A binder for this HTH arsR-type domain-containing protein from Halobacteria faced a chemically mixed site. Helices rich in acidic residues lay beside strands bearing both positive and negative charges, with nonpolar side chains scattered among them. The problem was to cover the nonpolar patches while giving nearby polar groups acceptable partners. Nothing was measured experimentally: all structures and binding effects were computational predictions.

Target sequence: MSETDRQPTEEVRQPDPPLPEESGLTLEEYLAMQQAIGHPTRFRILRTLVANEELSAADLKTAVDVESHNFHYHLDELVDVGLVDKRQRRTADSQGFYTYYRPTAMGWGILEHGVEELMRREREFNDAYS

Starting binder sequence: DDDDDDDDDDDYEKFIRYLYRKLRRSQEILQRLLKKGAGNSKFHIAITIEIMETLLQMMATLGPDSSEYEELKKQFDYYKALYEALQ

Folding the sequences together gives this model.
Amino acid sequence: MSETDRQPTEEVRQPDPPLPEESGLTLEEYLAMQQAIGHPTRFRILRTLVANEELSAADLKTAVDVESHNFHYHLDELVDVGLVDKRQRRTADSQGFYTYYRPTAMGWGILEHGVEELMRREREFNDAYS
Amino acid sequence: DDDDDDDDDDDYEKFIRYLYRKLRRSQEILQRLLKKGAGNSKFHIAITIEIMETLLQMMATLGPDSSEYEELKKQFDYYKALYEALQ
Repeated sequence: MSETDRQPTEEVRQPDPPLPEESGLTLEEYLAMQQAIGHPTRFRILRTLVANEELSAADLKTAVDVESHNFHYHLDELVDVGLVDKRQRRTADSQGFYTYYRPTAMGWGILEHGVEELMRREREFNDAYS
Repeated sequence: DDDDDDDDDDDYEKFIRYLYRKLRRSQEILQRLLKKGAGNSKFHIAITIEIMETLLQMMATLGPDSSEYEELKKQFDYYKALYEALQ
């Protein structure tokens, strides 16, 4: 069966824009956040911060229990996309700044209304086949 | 091999630039939410709190003698009033 000769002028239908400019986030911002937490280490970092409110980089690394040579890269990726907040506080003991991290409003929201919500609803998906 | 520990954390100028970028991003998110006419009130409250906390960090980092301090305090007072209206 020969394939039909087609002129290259046929157009592929483009999807409607999924997020209008009136949303709180652009599509690019949202997808960057999703790509960031799609990595297992970054997902665990964010969940750990949500569970503990705030942690130093050292405490966070220990709690996530990952190989250390890429930890700061992953932490910085979460900061860059706006899911984790980098903060400093003066300490008298160290005569400098104490750096700590906590989830942003979006960091909390992307877990509650995204990945964790999908996991909680898994039983509903399974029941749909019955 | 760029496993570079914590040098960026001690750079005062990079930290204050990060705070201004974070503030702008959070304000843009809030303005988009306000244009939509309310949406998720829990997220609306959370982003307002984040803006207020960012402004406090900026005031603490720059200090009361900074030329920016009074403007940041005015912004803080504005968002505090907005937060109280959301209660």

The starting design, a minibinder of 87 residues, met the target through its first two helices and served as the initial running best. Mutations always refer to the binder.

## Trial 1: K36T/N40L/F43V/Q57W

Predicted affinity was compromised by K36T/N40L/F43V/Q57W. Binder Gln57, in helix 2, had packed against and hydrogen-bonded to target Arg87, whereas Lys36 only grazed target Ser23, and Asn40 and Phe43 lacked stable contacts. A bulky indole may have been a poor substitute for the glutamine amide, but the variant could not be placed reliably, and the cause remained uncertain.

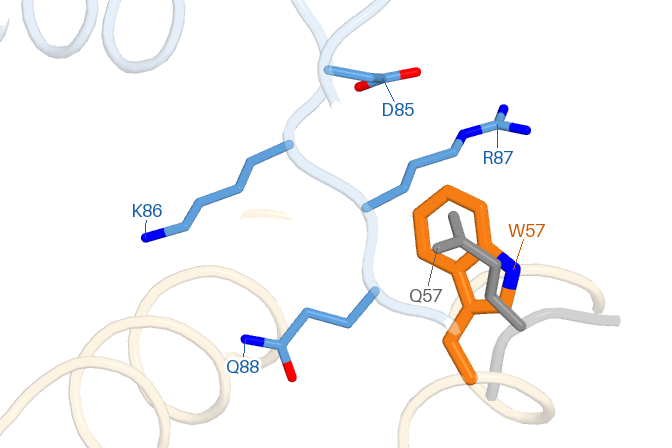
Q57W beside target Asp85, Lys86, Arg87 and Gln88, with the old side chain gray, the new one orange and target residues blue. Dashes in these pictures mark polar contacts in a single prediction; the text follows the consensus of the predictions, so the two can differ.

## Trial 2: D9N/Y18D/K42H/F43L

With D9N/Y18D/K42H/F43L in place, the binder was predicted to bind worse. Its Tyr18, in helix 1, had packed on target Val79 and Lys86 and hydrogen-bonded to Asp85 and the Lys86 backbone. Aspartate would remove the ring and put negative charge near Asp85, a plausible liability. However, binder Asp9 had also touched target Thr99, and no dependable pose emerged to help distinguish the mutations.

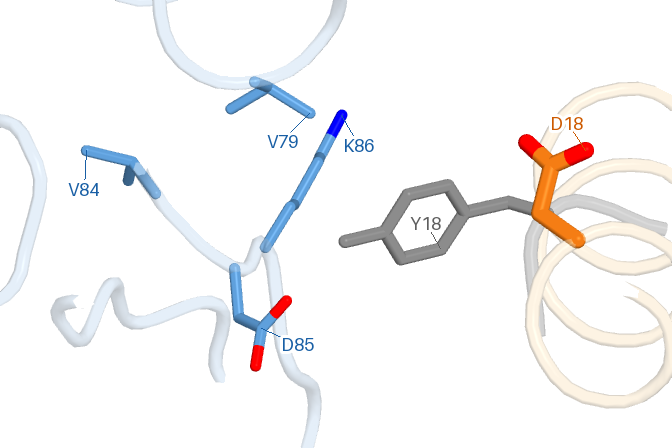
Y18D with target Val79, Val84, Asp85 and Lys86.

## Trial 3: D8Y/D9E

For predicted binding, D8Y/D9E was about neutral. Near the start of helix 1, the new Tyr8 brushed target Phe97, while Glu9 lost the contact that Asp9 had made with target Thr99. Either both contacts mattered little or they offset each other. The starting design was retained.

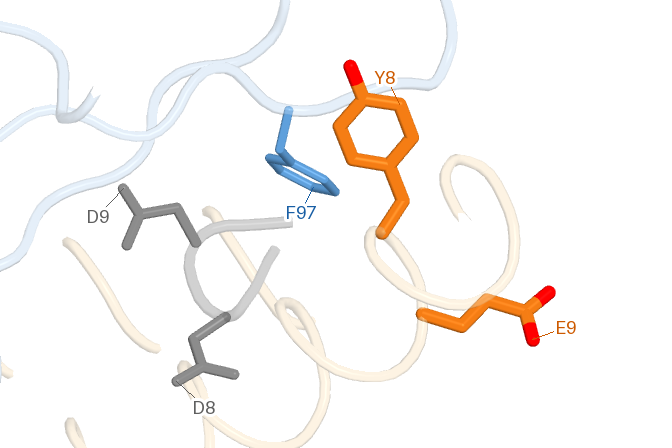
D8Y/D9E and target Phe97, with the old binder superimposed on the new pose.

## Trial 4: D6Y/F15L/I29V/N40S

The D6Y/F15L/I29V/N40S change seemed to hurt modelled binding. In helix 1, Phe15 had rested on target Lys86, Arg87 and Gln88, Ile29 had packed on target Leu25, and Asp6 had only skimmed target His72. Long polar side chains offer methylene groups on which a ring can lie, so shrinking Phe15, like shortening Ile29, may have loosened the packing. The variant's pose was too uncertain to confirm this.

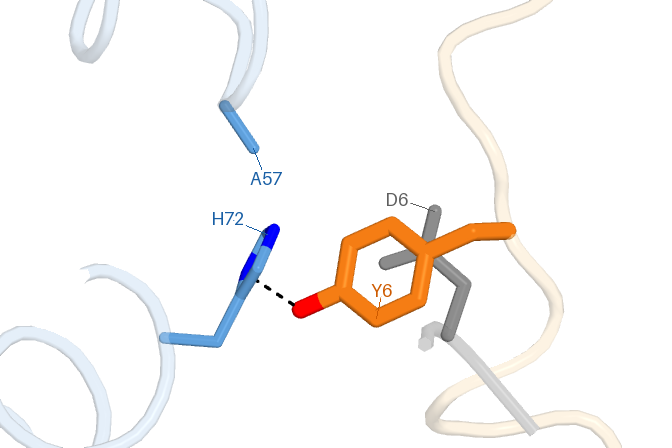
D6Y with target Ala57 and His72.

## Trial 5: D8S/Y18F/R32D/K36R

The D8S/Y18F/R32D/K36R variant was computed to bind more weakly than the running best. Phenylalanine kept the ring of binder Tyr18 but lacked its hydrogen-bonding hydroxyl. Further along helix 1, Arg32 had formed a salt bridge with target Glu29 and both packed on and hydrogen-bonded to target Gly24; aspartate reversed its charge. Either loss could explain the result, and no reliable pose was found.

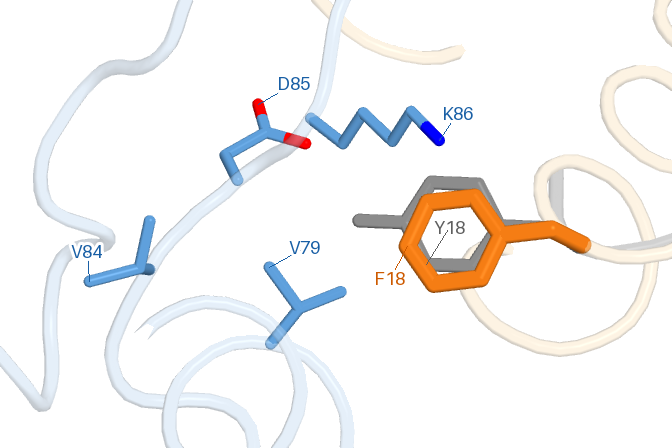
Y18F with target Val79, Val84, Asp85 and Lys86.

## Trial 6: D6L/T54N/L62Y/D65E

Predicted affinity was essentially unaltered by D6L/T54N/L62Y/D65E. Of these binder residues, only Asp6 had reached the target, lightly, at His72. Thr54 and Leu62 in helix 2 and Asp65 in a loop had made no lasting contacts. That fitted a neutral outcome, although the variant's placement was uncertain. The starting design remained the running best.

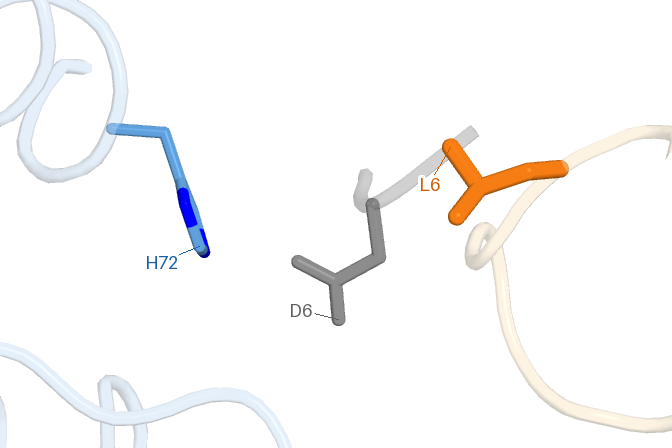
D6L and target His72, with the variant superimposed on the earlier pose.

## Trial 7: K35A/F43L

Carrying K35A/F43L, the binder was expected to bind better. In helix 2, Leu43 lightly touched target Glu22, Ser23 and Gly24, where Phe43 had held no contact. Position 35 in helix 1 stayed off the interface, and binder Glu53 lost its salt bridge to target Arg87. Leucine may have fitted this edge more easily than a rigid ring, but such light contacts hardly explained the gain. Both mutations were carried forward.

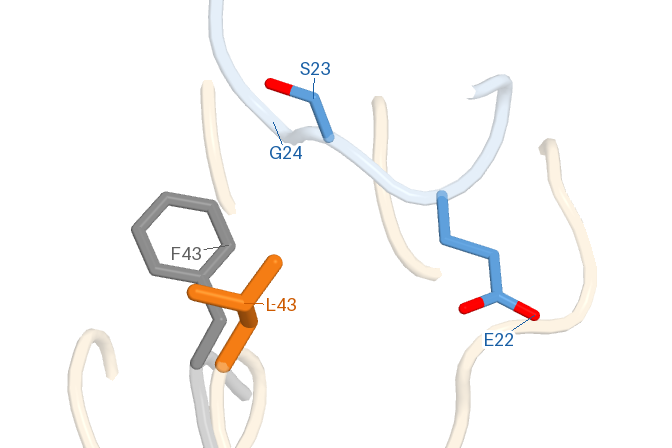
F43L with target Glu22, Ser23 and Gly24, the old binder superimposed on the new pose.

## Trial 8: Y18D/R25Y

For predicted binding, Y18D/R25Y was strongly detrimental. Besides again removing the ring and hydroxyl of Tyr18, it replaced binder Arg25, in helix 1, which had hydrogen-bonded to the backbone of target Asp80 and Val81. A guanidinium group can donate to several carbonyls at once, which tyrosine cannot match. No trustworthy pose remained, and either mutation might have been responsible.

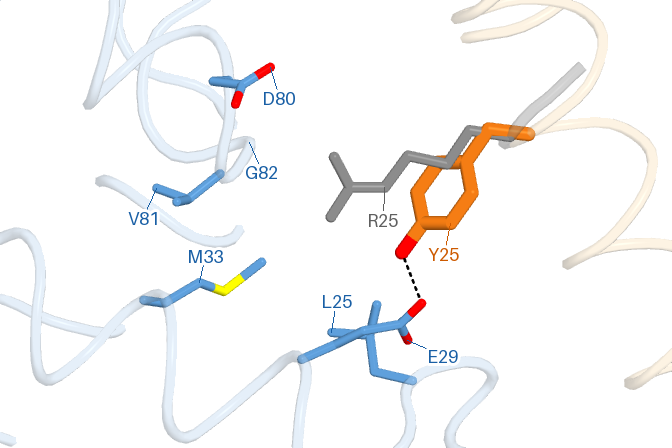
R25Y among target Leu25, Glu29, Met33, Asp80, Val81 and Gly82.

## Trial 9: F15Q/R25I/I29V/Q57R

The F15Q/R25I/I29V/Q57R change appeared to hurt modelled binding severely. It removed the Phe15 ring and the hydrogen-bond donors of the Arg25 side chain, and shortened Ile29, which had packed on target Gly24 and Leu25. It also placed a positive charge where binder Gln57 had grazed target Arg87 and Gln88. These liabilities could not be separated, and the variant had no well-defined pose.

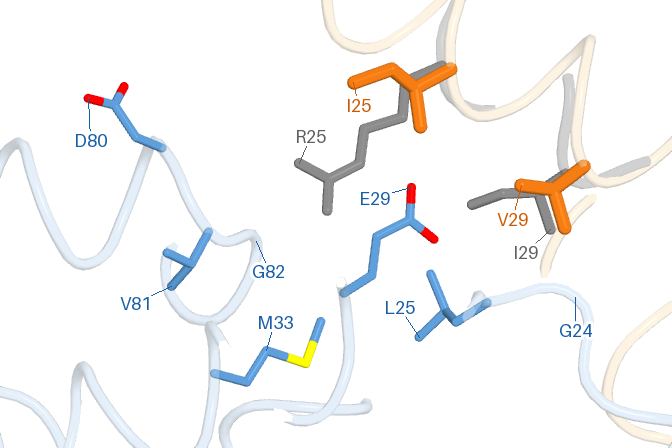
R25I/I29V near target Gly24, Leu25, Glu29, Asp80 and Val81, with the variant superimposed on the earlier pose.

## Trial 10: K22A

Predicted binding of the K22A variant was stronger than that of the running best. Lys22, in helix 1, had formed a salt bridge with target Asp85 but also lay near the positive target Arg87. Alanine made no stable contact, yet the pose shifted, and binder Arg25, Arg32 and Leu43 gained packing on target Gly82, Gly24 and Met106, respectively. Relief of repulsion or crowding probably outweighed the lost ion pair, illustrating why a salt bridge must be judged together with its neighbors. K22A was kept.

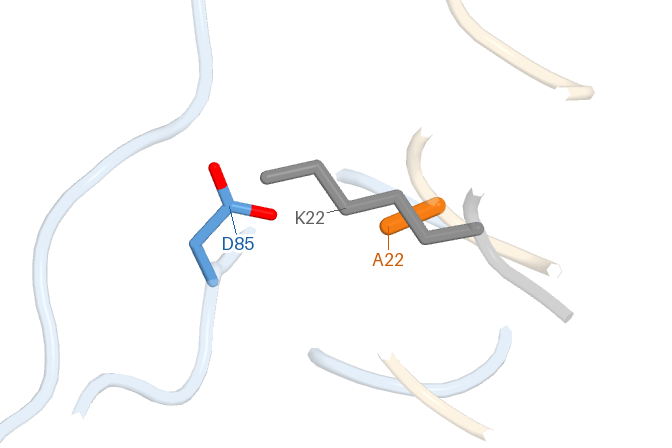
K22A beside target Asp85.

## Trial 11: L43T/Q57E

Predicted affinity was heavily compromised by L43T/Q57E. Binder Leu43 had by now packed on target Met106, while Gln57 packed on target Arg87 and Gln88 and hydrogen-bonded to the Gln88 backbone. Threonine offered less nonpolar surface, and glutamate, though complementary in charge to arginine, lacked the amide's hydrogen-bond donor. Either could have mattered; the variant could not be positioned with confidence.

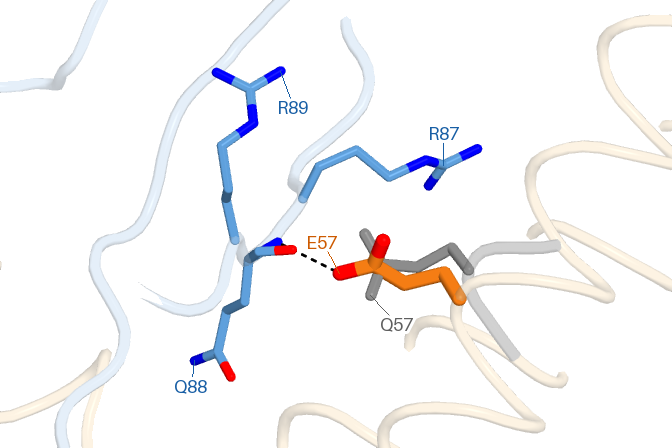
Q57E with target Arg87, Gln88 and Arg89.

## Trial 12: A38P/E50D

With A38P/E50D, the binder was predicted to bind better. In helix 2, Asp50 preserved the packing of Glu50 on target Thr104 and its hydrogen bond to the Ala105 backbone, and added packing on Ala105, although it remained near the like-charged target Asp85. Binder Ile47 moved from target Ala105 to Met106, and binder Arg25 gained packing on target Val81. The shorter acid may have allowed a closer fit, or Pro38, which made no contact, may have stiffened its loop. Both were carried forward.

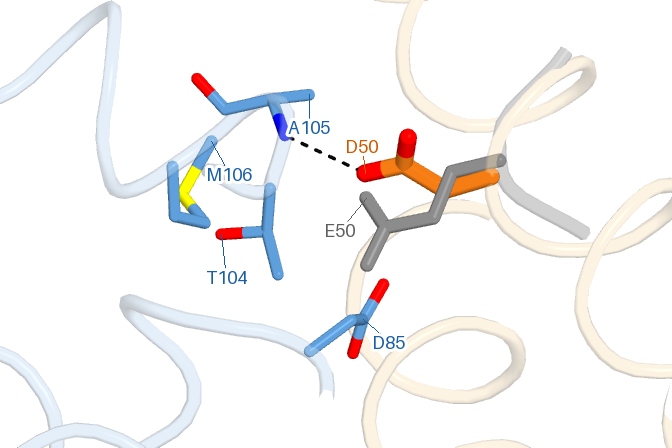
E50D with target Asp85, Thr104, Ala105 and Met106.

## Trial 13: A60L

For computed binding, A60L was roughly neutral. Leu60, in helix 2, packed on target Phe97, which alanine had not steadily reached. Leucine suits an aromatic neighbor, but this added contact brought no clear benefit, and the mutation was not adopted here.

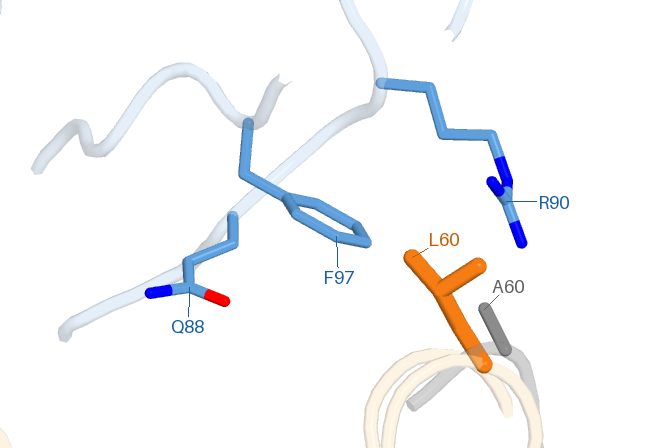
A60L with target Gln88, Arg90 and Phe97.

## Trial 14: F15R/D50N

The F15R/D50N change seemed to do great harm to predicted binding. Arginine put a positive charge where binder Phe15 had lain against target Lys86, Arg87 and Gln88, inviting repulsion. Asparagine at binder position 50 removed the like charge near target Asp85 but might have disturbed the hydrogen bond to the Ala105 backbone. With no credible pose, their effects remained unresolved.

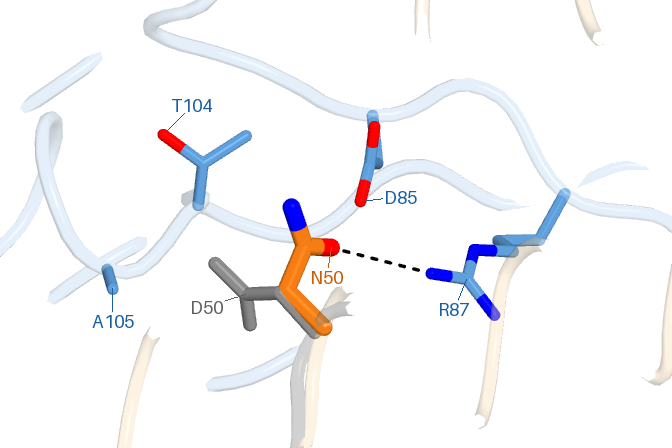
D50N with target Asp85, Arg87, Thr104 and Ala105.

## Trial 15: D5P/F15S/L43I/E53F

The D5P/F15S/L43I/E53F variant was predicted to bind far more weakly than the running best. Serine removed most of the packing surface of Phe15, isoleucine reshaped the residue facing target Met106, and phenylalanine could not replace the salt bridge from binder Glu53 to target Arg102. Binder Asp5 had made no stable contact. No pose was reliable, and several losses may have combined.

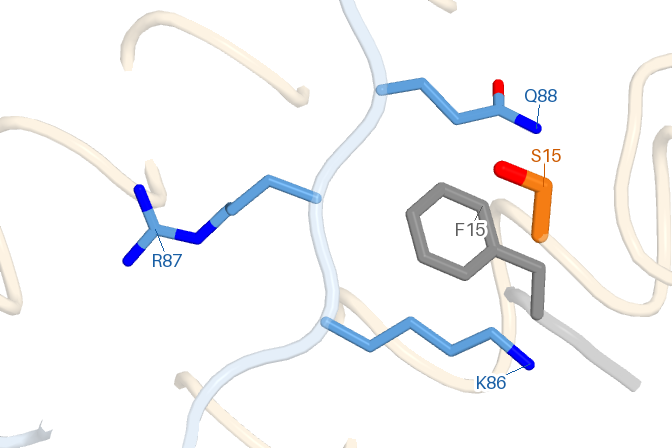
F15S with target Lys86, Arg87 and Gln88.

## Trial 16: D7S/S41R/A60L/S66A

Predicted affinity was improved by D7S/S41R/A60L/S66A. Binder Leu60 again packed on target Phe97, and Leu43 exchanged target Met106 for Ser23. Binder positions 7, 41 and 66 held no contacts before or after. Since A60L alone had been neutral, the contacts did not account for the gain; indirect effects on charge or conformation were possible. All four mutations were kept.

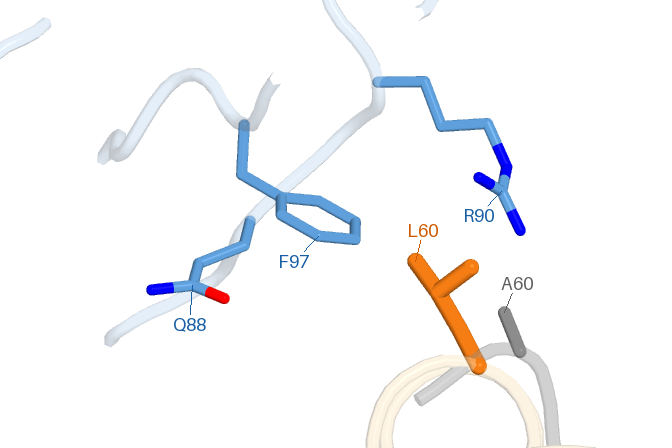
A60L with target Gln88, Arg90 and Phe97.

## The resulting design

The best design overall carried D7S/K22A/K35A/A38P/S41R/F43L/E50D/A60L/S66A. It was predicted to bind far better than the starting design, with a confidently modelled interface.

Final binder sequence: DDDDDDSDDDDYEKFIRYLYRALRRSQEILQRLLAKGPGNRKLHIAITIDIMETLLQMMLTLGPDASEYEELKKQFDYYKALYEALQ

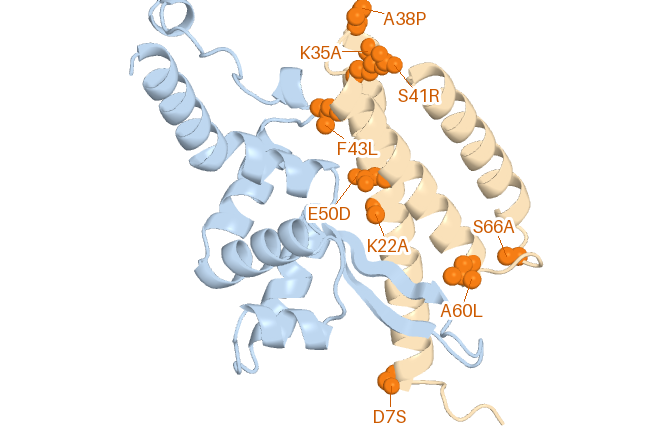
The final complex, with the target pale blue, the binder pale orange and side chains differing from the start as orange spheres.

On helix 1, the predictions favored aromatic residues against the target's strand: Phe15 on target Lys86 and Gln88, and Tyr18 on target Val79 and Lys86, with hydrogen bonds to Asp85, Arg87 and the Lys86 backbone. Binder Arg25 supplied a donor to the target Asp80 backbone, Arg32 paired with target Glu29, and the aliphatic Ile29 and Leu33 covered the target from Glu22 to Leu25. At binder position 22, alanine was preferred to lysine.

On helix 2, they favored aliphatic Leu43 and Ile47 near target Ser23 and Met106, a short acid at position 50 beside target Thr104 and Ala105, Glu53 opposite target Arg102, and a neutral amide at position 57 against target Arg87 and Gln88.

The predictions argued against small or charged replacements for the two aromatics, loss of either interface arginine, and added positive charge near target Arg87. Apart from the evidence at position 22, these preferences were inferred from modelled contacts and combined mutations, so the contribution of each residue remained uncertain.